The target is a Bacillus acetyltransferase of the GNAT family, whose members typically transfer acetyl groups from acetyl-CoA. The site combines an exposed strand near its C-terminus with a neighboring cleft lined by aromatic and charged side chains.

Target sequence: MLLDEGFDLYAAKIEVCRELNNIEALEKQYTYRSIEEGTLSEREFTCIWEQCMLESGNRPSILNVDEHLHSVQTELGKGWEKSCIVFYDKNEPIGLSIPHIEPGTESEGRLFYFGVMPYYRGKGSASQLHLQSLHMLKEMGAIYYIGSTHTSNEKMQRIFWRNNCVIKTEIESYYKLFKKG

Starting minibinder, 73 residues long: MKLDPDLVMVDIHRQDNARGRTPIFDFNLPGAATIKDALALAQERLRTDTDMSPERRSALEALIRSLAGGRDA

This is the structural model for those sequences.
């Protein structure tokens, strides 16, 4: 019915869920910096974010990194600086994560973004950085984590599987443009 | 006065069929001619509409993530 009404598919995603109360211990904790701490500038953060997006498994974005940062500020509101995290290995940035409590909830943890620098991919570290991000959500007061990715992002789906996340929802977004007059 | 197009987004949330519901969420985004316009309107609605149910608010947040693209997590 809906598909035959002239709508087009825009995106197909999965959402996964994981309880955080029994989260496994980290085997390795990477050092990190945040914008809130003052040791990471907005320019440094967006530069690293842009690099993490290169050749990622994500569908292309309609936004540049400055527009993505604006979305963080707009959607997360006050306190957004504490969510802007870069991970390091031997003083080199290796990944980026934006853990937060979903606005409108008290306990739902999400990552606004998660990515690994291209040169650091393929070392098995992505799952550990993701797990460390889930620990950060727990420290922020999250009781459960909701993750999402496009159905075509096999790399992120493998990270979900490795970190004991379970698929709960498949989301299809459809659109139609109606012209007035 | 200029006539504006209307963009309608429909999100279908399919859960495992073992006992799940299939919620459907419609979002009318008046005046949006592009996906970027739609994103801006959706973000504004998230900030300003205090009467949404928690389920509809969560669905709007999911729509925003879909419109923006480029986000894993």
């Amino acid at each position: 019915m809906l598909l035959d009404e002239g709508f087009d598919l825009y995106a197909a995603k999965i959402e996964v869920c994981r309880e955080l109360n029994n989260i496994e211990a980290l085997e390795k904790q990477y050092t990190y910096r945040s914008i809130e701490e003052g040791t990471l500038s907005e320019r440094e953060f967006t530069c690293i974010w842009e690099q993490c997006m290169l050749e990622s498994g994500n569908r292309p974005s309609i936004l540049n990194v400055d527009e993505h940062l604006h979305s963080v500020q707009t959607e997360l509101g006050k306190g957004w600086e504490k969510s802007c995290i870069v991970f390091y290995d031997k003083n080199e940035p290796i990944g980026l994560s934006i853990p937060h409590i979903e606005p409108g909830t008290e306990s739902e943890g999400r990552l606004f973004y998660f990515g690994v620098m291209p040169y650091y991919r393929g070392k098995g570290s992505a799952s550990q950085l993701h797990l460390q991000s889930l620990h950060m959500l727990k420290e922020m007061g999250a009781i459960y984590y909701i993750g999402s990715t496009h159905t075509s992002n096999e790399k992120m789906q493998r990270i979900f599987w490795r970190n004991n996340c379970v698929i709960k929802t498949e989301i299809e977004s459809y659109y139609k443009l109606f012209k007035k007059g | 006065m200029k006539l504006d197009p209307d963009l309608v987004m429909v999100d279908i949330h399919r859960q495992d069929n073992a006992r799940g519901r299939t919620p459907i969420f419609d979002f009318n985004l008046p005046g949006a001619a592009t996906i970027k316009d739609a994103l801006a309107l959706a973000q504004e609605r998230l900030r300003t509409d205090t009467d949404m149910s928690p389920e509809r608010r969560s669905a709007l947040e999911a729509l925003i993530r879909s419109l923006a693209g480029g986000r894993d997590a």

In the starting model, the binder's first strand paired with the target's exposed strand, its helices rested nearby, and its tail reached into the cleft. All structures and binding outcomes here were computed, not measured. Each variant was made from the template, meaning the best design so far. Residues belong to the binder unless identified as the target's.

## Variant 1: I12→F and A32→S

I12→F with A32→S reduced predicted binding. On the first strand, I12 had nestled against target L2 and Y174 and formed a backbone hydrogen bond with target E172. F12 only grazed target Y174, while loop residue 32 lost a faint contact with target L177. The rigid ring may have fitted less well than branched isoleucine, though neither substitution was tested alone.

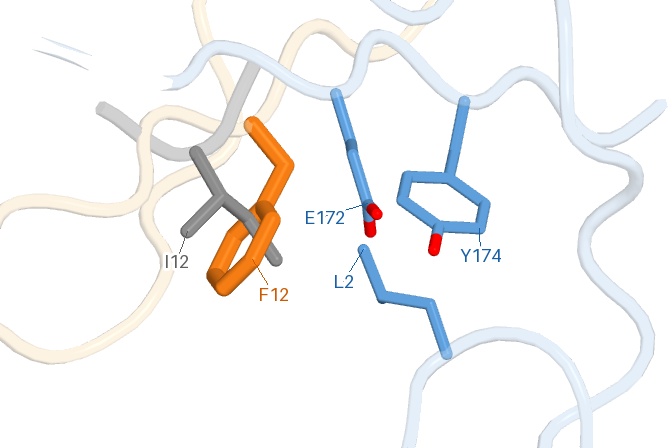
I12→F, with the old side chain in gray, the new one in orange, and target L2, E172 and Y174 in blue. These views use one predicted model apiece and draw its polar contacts as dashes; some don't hold up in repeat predictions, and the text doesn't count them.

## Variant 2: D4→W and R65→Q

Predicted binding fell with D4→W and R65→Q. Loop residue 4 just brushed target K180 in either form. On the second helix, R65 had formed a salt bridge with target E102 while lying near the positive target residues K13 and R110. Q65 instead hydrogen-bonded to target K13 and S148, and R71 lost its salt bridge to target E75. The lost charge pairs may have outweighed any relief from repulsion.

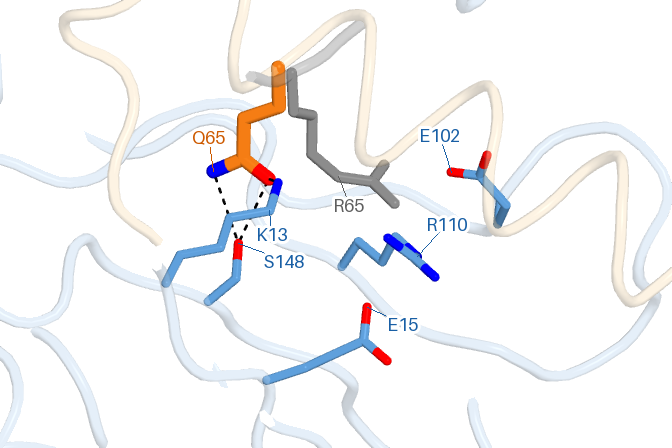
R65→Q among target K13, E15, E102, R110 and S148.

## Variant 3: D6→Y and L7→E

D6→Y and L7→E left predicted binding essentially unchanged, so the template stayed. At the entrance to the first strand, Y6 traded aspartate's salt bridge with target K180 for packing against target F178 and K179. The backbone bond to target F178 passed from residue 6 to 7, and that to target K176 from 8 to 9, suggesting that this end could slide at little cost.

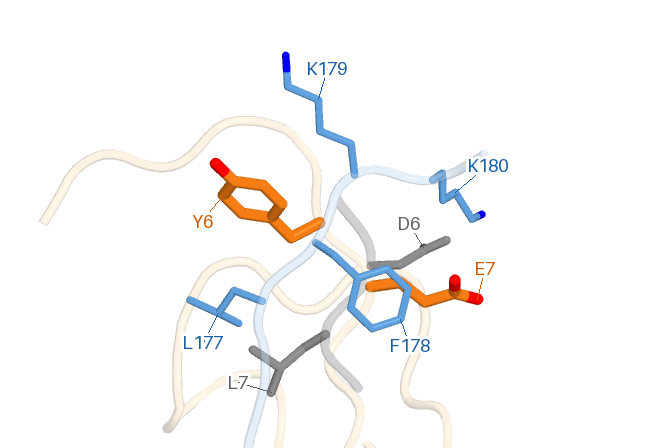
D6→Y and L7→E beside target L177 through K180, with the old binder laid onto the new pose.

## Variant 4: R14→D and G70→A

R14→D plus G70→A sharply reduced predicted binding, and no reliable binding arrangement emerged. On the first strand, R14 had formed a salt bridge with target E172, which aspartate would be expected to repel. In the tail, G70 had made backbone bonds to target N58 and R59, perhaps in a conformation less accessible to alanine. Either substitution could have been responsible.

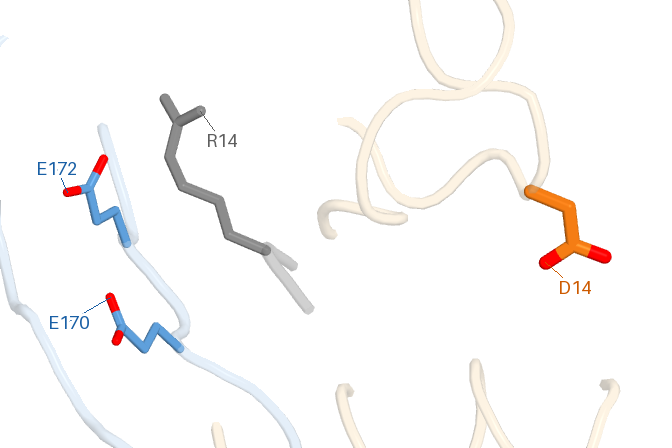
R14→D near target E170 and E172, with the variant laid onto the earlier pose.

## Variant 5: S66→Q and R71→M

A large reduction in predicted binding followed S66→Q and R71→M. On the second helix, Q66 replaced serine's hydrogen bond to target K13 with one to target S173, and leaned on target A11 and K13. In the tail, M71 lay against target W49, H68 and F112 but could not keep arginine's salt bridge with target E75. Extra packing apparently did not make up for the original polar contacts.

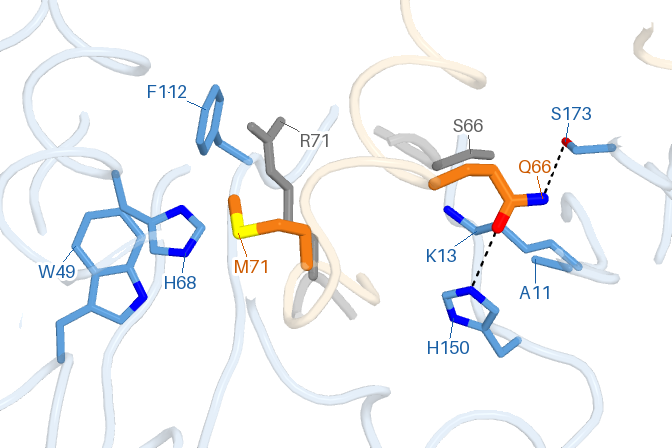
S66→Q and R71→M among target A11, K13, W49, H68, F112 and S173.

## Variant 6: K36→L and R47→T

K36→L and R47→T, both on the first helix, greatly reduced predicted binding. The binder could no longer be placed with confidence. K36 had rested on target I62 and paired with target E67, whereas R47 had only skimmed target T74. Leucine offers hydrocarbon without charge, making the missing salt bridge a plausible cause.

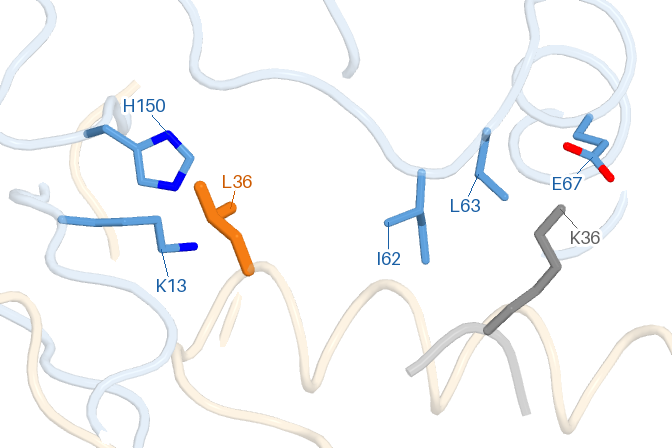
K36→L near target I62, L63 and E67, with the variant laid onto the earlier pose.

## Variant 7: D6→N and L67→R

With D6→N and L67→R, predicted binding dropped steeply, leaving the complex's geometry uncertain. Asparagine removed the charge that had paired loop residue 6 with target K180. On the second helix, L67 had bonded to target Y10 through its backbone, and a long, charged side chain may have been hard to accommodate there.

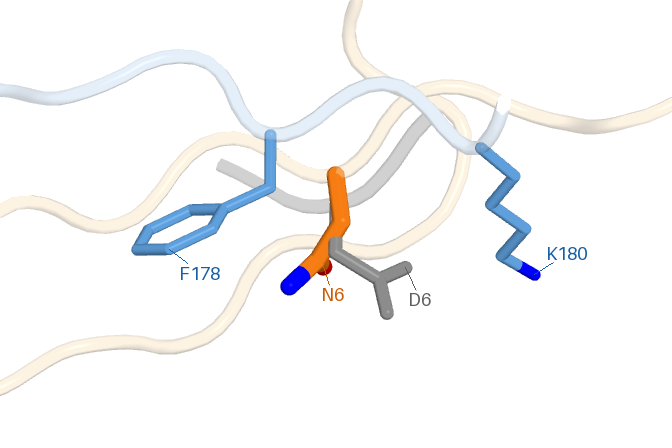
D6→N beside target F178 and K180.

## Variant 8: V8→R and E61→R

V8→R and E61→R improved predicted binding, and both entered the template. On the first strand, R8 preserved valine's packing against target F7 and F178 and its backbone bond to target K176. On the second helix, E61 had sat close to the similarly negative target E102, whereas R61 lay against target E102 and P103. Removing that repulsion is a reasonable explanation, although the substitutions were not separated.

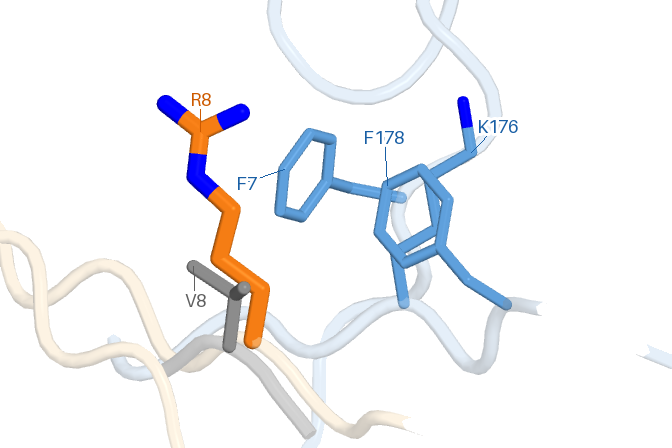
V8→R alongside target F7, K176 and F178.

## Variant 9: A33→G and M52→L

Predicted binding was about the same after A33→G and M52→L, and neither was kept. Both lay in loops with little part in the interface: residue 33 brushed target L177 before and after, and residue 52 had no consistent target contact. Nearby, I35 exchanged contact with target Y175 for target I62.

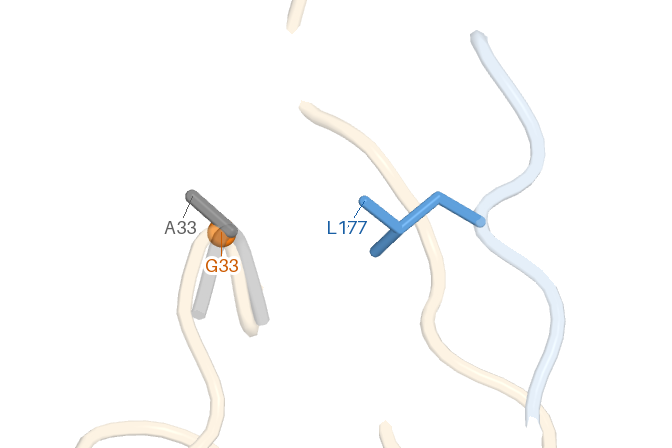
A33→G next to target L177.

## Variant 10: D4→K, I35→L and R71→P

Together, D4→K, I35→L and R71→P strongly reduced predicted binding. Residue 4 remained peripheral, and L35 on the first helix kept target Y10 but lost target Y175. R71 had hydrogen-bonded to target H68 and S71, rested on target F112 and paired with target E75. P71 merely sat against target N58 and Y113. Proline lacks arginine's reach and charge, and may also have constrained the tail.

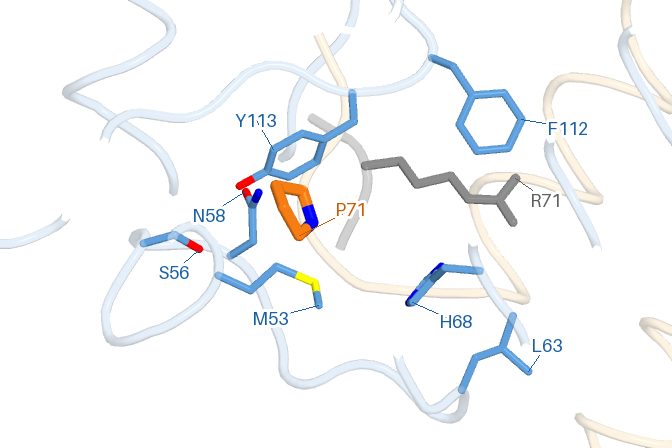
R71→P among target N58, H68, F112 and Y113.

## Variant 11: R8→I and M9→T

R8→I with M9→T lowered predicted binding. Both strand positions kept their partners, target F7, K176 and F178 for residue 8 and target Y175 for residue 9, so local contacts did not explain the result. Farther away, hydrogen bonds from D16 to target K168 and from S66 to target K13 disappeared.

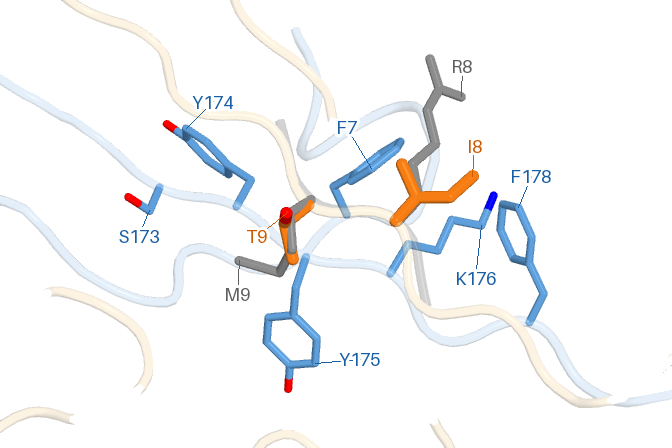
R8→I and M9→T beside target F7, Y175, K176 and F178.

## Variant 12: D11→Q, R71→H and D72→Y

Predicted binding was reduced by D11→Q, R71→H and D72→Y. On the strand, Q11 retained the hydrogen bond to target S173. In the tail, the shorter, mostly neutral H71 lost the salt bridge to target E75, while bulky Y72 replaced aspartate's hydrogen bonds to target T149, H150 and N153 with glancing contacts. A poorly seated tail seems the likeliest cause.

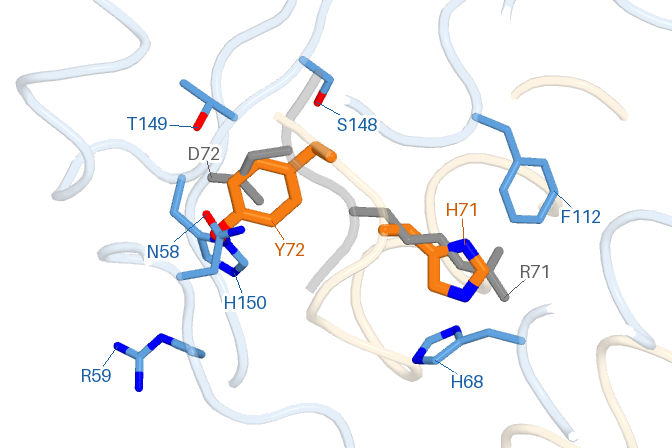
R71→H and D72→Y among target N58, H68, F112, T149 and H150.

## Variant 13: Q15→H and K36→R

Q15→H and K36→R made no appreciable difference to predicted binding and were not carried forward. On the strand, H15 gained a hydrogen bond to target T169. R36 maintained the salt bridge with target E67 and bonded to the backbone of target I62, consistent with either positive side chain serving at this position.

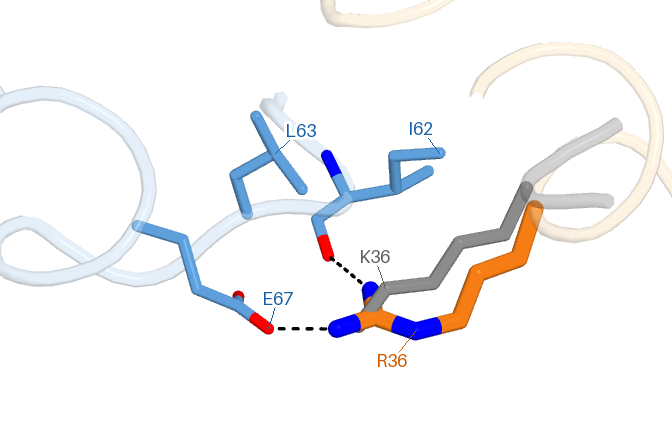
K36→R beside target I62, L63 and E67.

## Variant 14: R8→I, A33→G and R61→E

Combining R8→I, A33→G and R61→E reduced predicted binding by a wide margin. I8 kept target F7 and K176 as partners but lost target F178, and G33 had no lasting contact. E61 put a negative charge back beside target E102. That fitted the repulsion suggested by variant 8, though position 8 had again changed too.

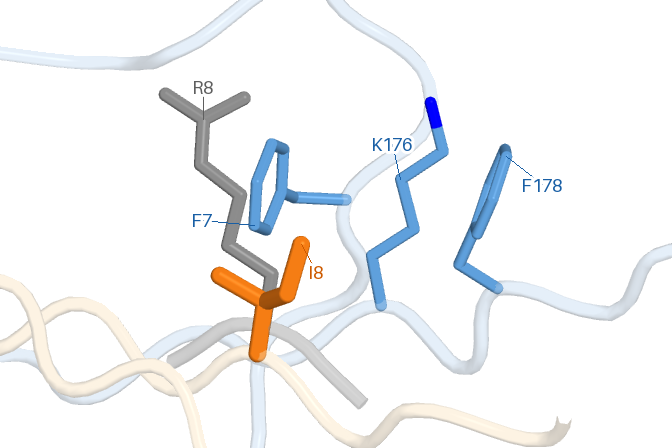
R8→I near target F7, K176 and F178.

## Variant 15: D11→N, R19→D and P23→D

Predicted binding improved with D11→N, R19→D and P23→D, and all three joined the template. N11 hydrogen-bonded to target Y10, where D11 had engaged target S173. The strand pairing also shifted by two residues: R8's backbone partner moved from target K176 to F178, and D6's from target F178 to K180. This alignment may have fitted better, but its cause was unclear. Neither D19 in a loop nor D23 on the second strand consistently touched the target.

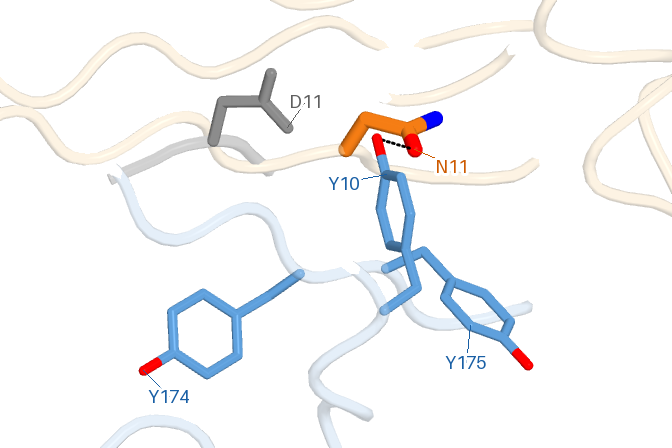
D11→N near target Y10, Y174 and Y175, with the old binder laid onto the new pose.

## Variant 16: N17→Y, R65→W and A73→L

N17→Y, R65→W and A73→L brought a steep reduction in predicted binding. At the end of the first strand, Y17 settled against target T169, but W65 lost the salt bridge to target E102. The terminal A73 had tucked against target L111, Y113 and F114 with a backbone bond to target S148. L73 lost those interactions and lay against target F112 and S148, suggesting limited room in the cleft.

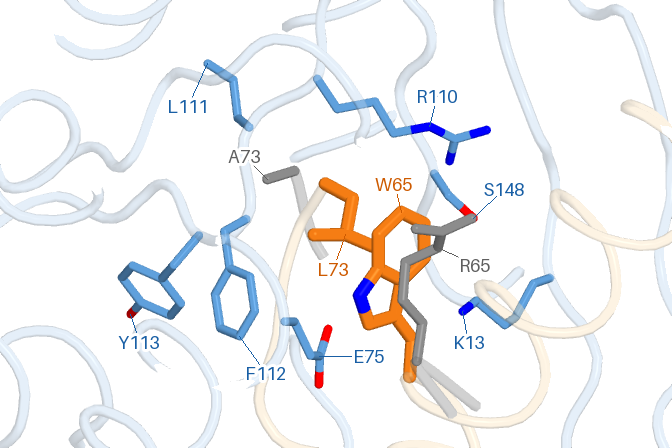
R65→W and A73→L among target K13, R110, L111, F112, Y113 and S148.

## Variant 17: L29→F and Q43→K

L29→F and Q43→K improved predicted binding and were both retained. On the first helix, K43 kept glutamine's hydrogen bond to target S71 and turned the one to target E75 into a salt bridge. In the tail, D72 gained a backbone bond to target F112. The new charge pair probably helped, although F29, on the second strand and without regular target contact, could have acted through the binder's fold.

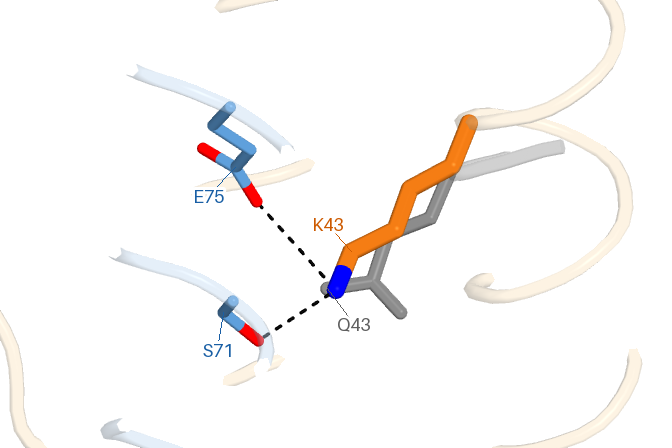
Q43→K beside target S71 and E75.

## What the target favors

Variant 17 was the best design overall, with predicted binding greatly improved over the start and a confidently modelled interface. It carried V8→R, D11→N, R19→D, P23→D, L29→F, Q43→K and E61→R.

Final sequence: MKLDPDLRMVNIHRQDNADGRTDIFDFNFPGAATIKDALALAKERLRTDTDMSPERRSALRALIRSLAGGRDA

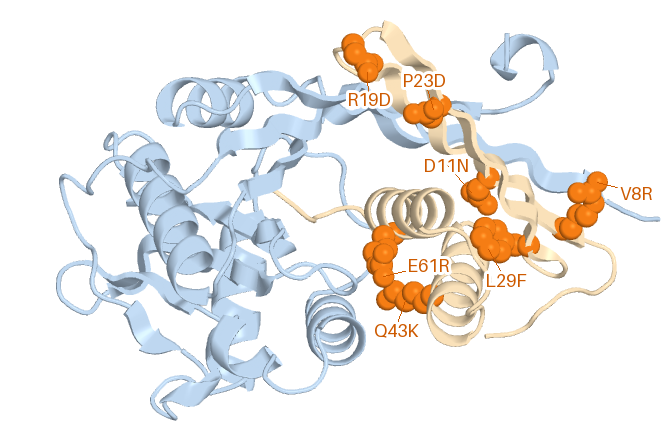
The final complex, with the target in pale blue, the binder in pale orange and side chains that differ from the start as orange spheres.

The predictions favored extended backbone pairing between binder residues 6 to 18 and target residues 168 to 180. Nonpolar L7, M9, V10 and I12 covered the adjoining hydrophobic surface, while arginine's long side chain served at position 8. Because the pairing could slide, these positions did not have fixed partners.

On the helices, the favored design placed nonpolar I35 and L39 against target Y10, I62 and L63. Positive residues faced the target's acids: lysine or arginine at 36 for target E67, K43 for target E75, and R61 and R65 around target E102. In the tail, it retained flexible G70, R71 for target E75 and F112, acidic D72 for target K13, and a small A73.

Since substitutions always came in groups, rules for single positions remain inferences. With that caution, the predictions argued against removing the positive charges at 14, 36, 65 and 71, placing an acid at 61, or adding bulk at 12, 72 and 73.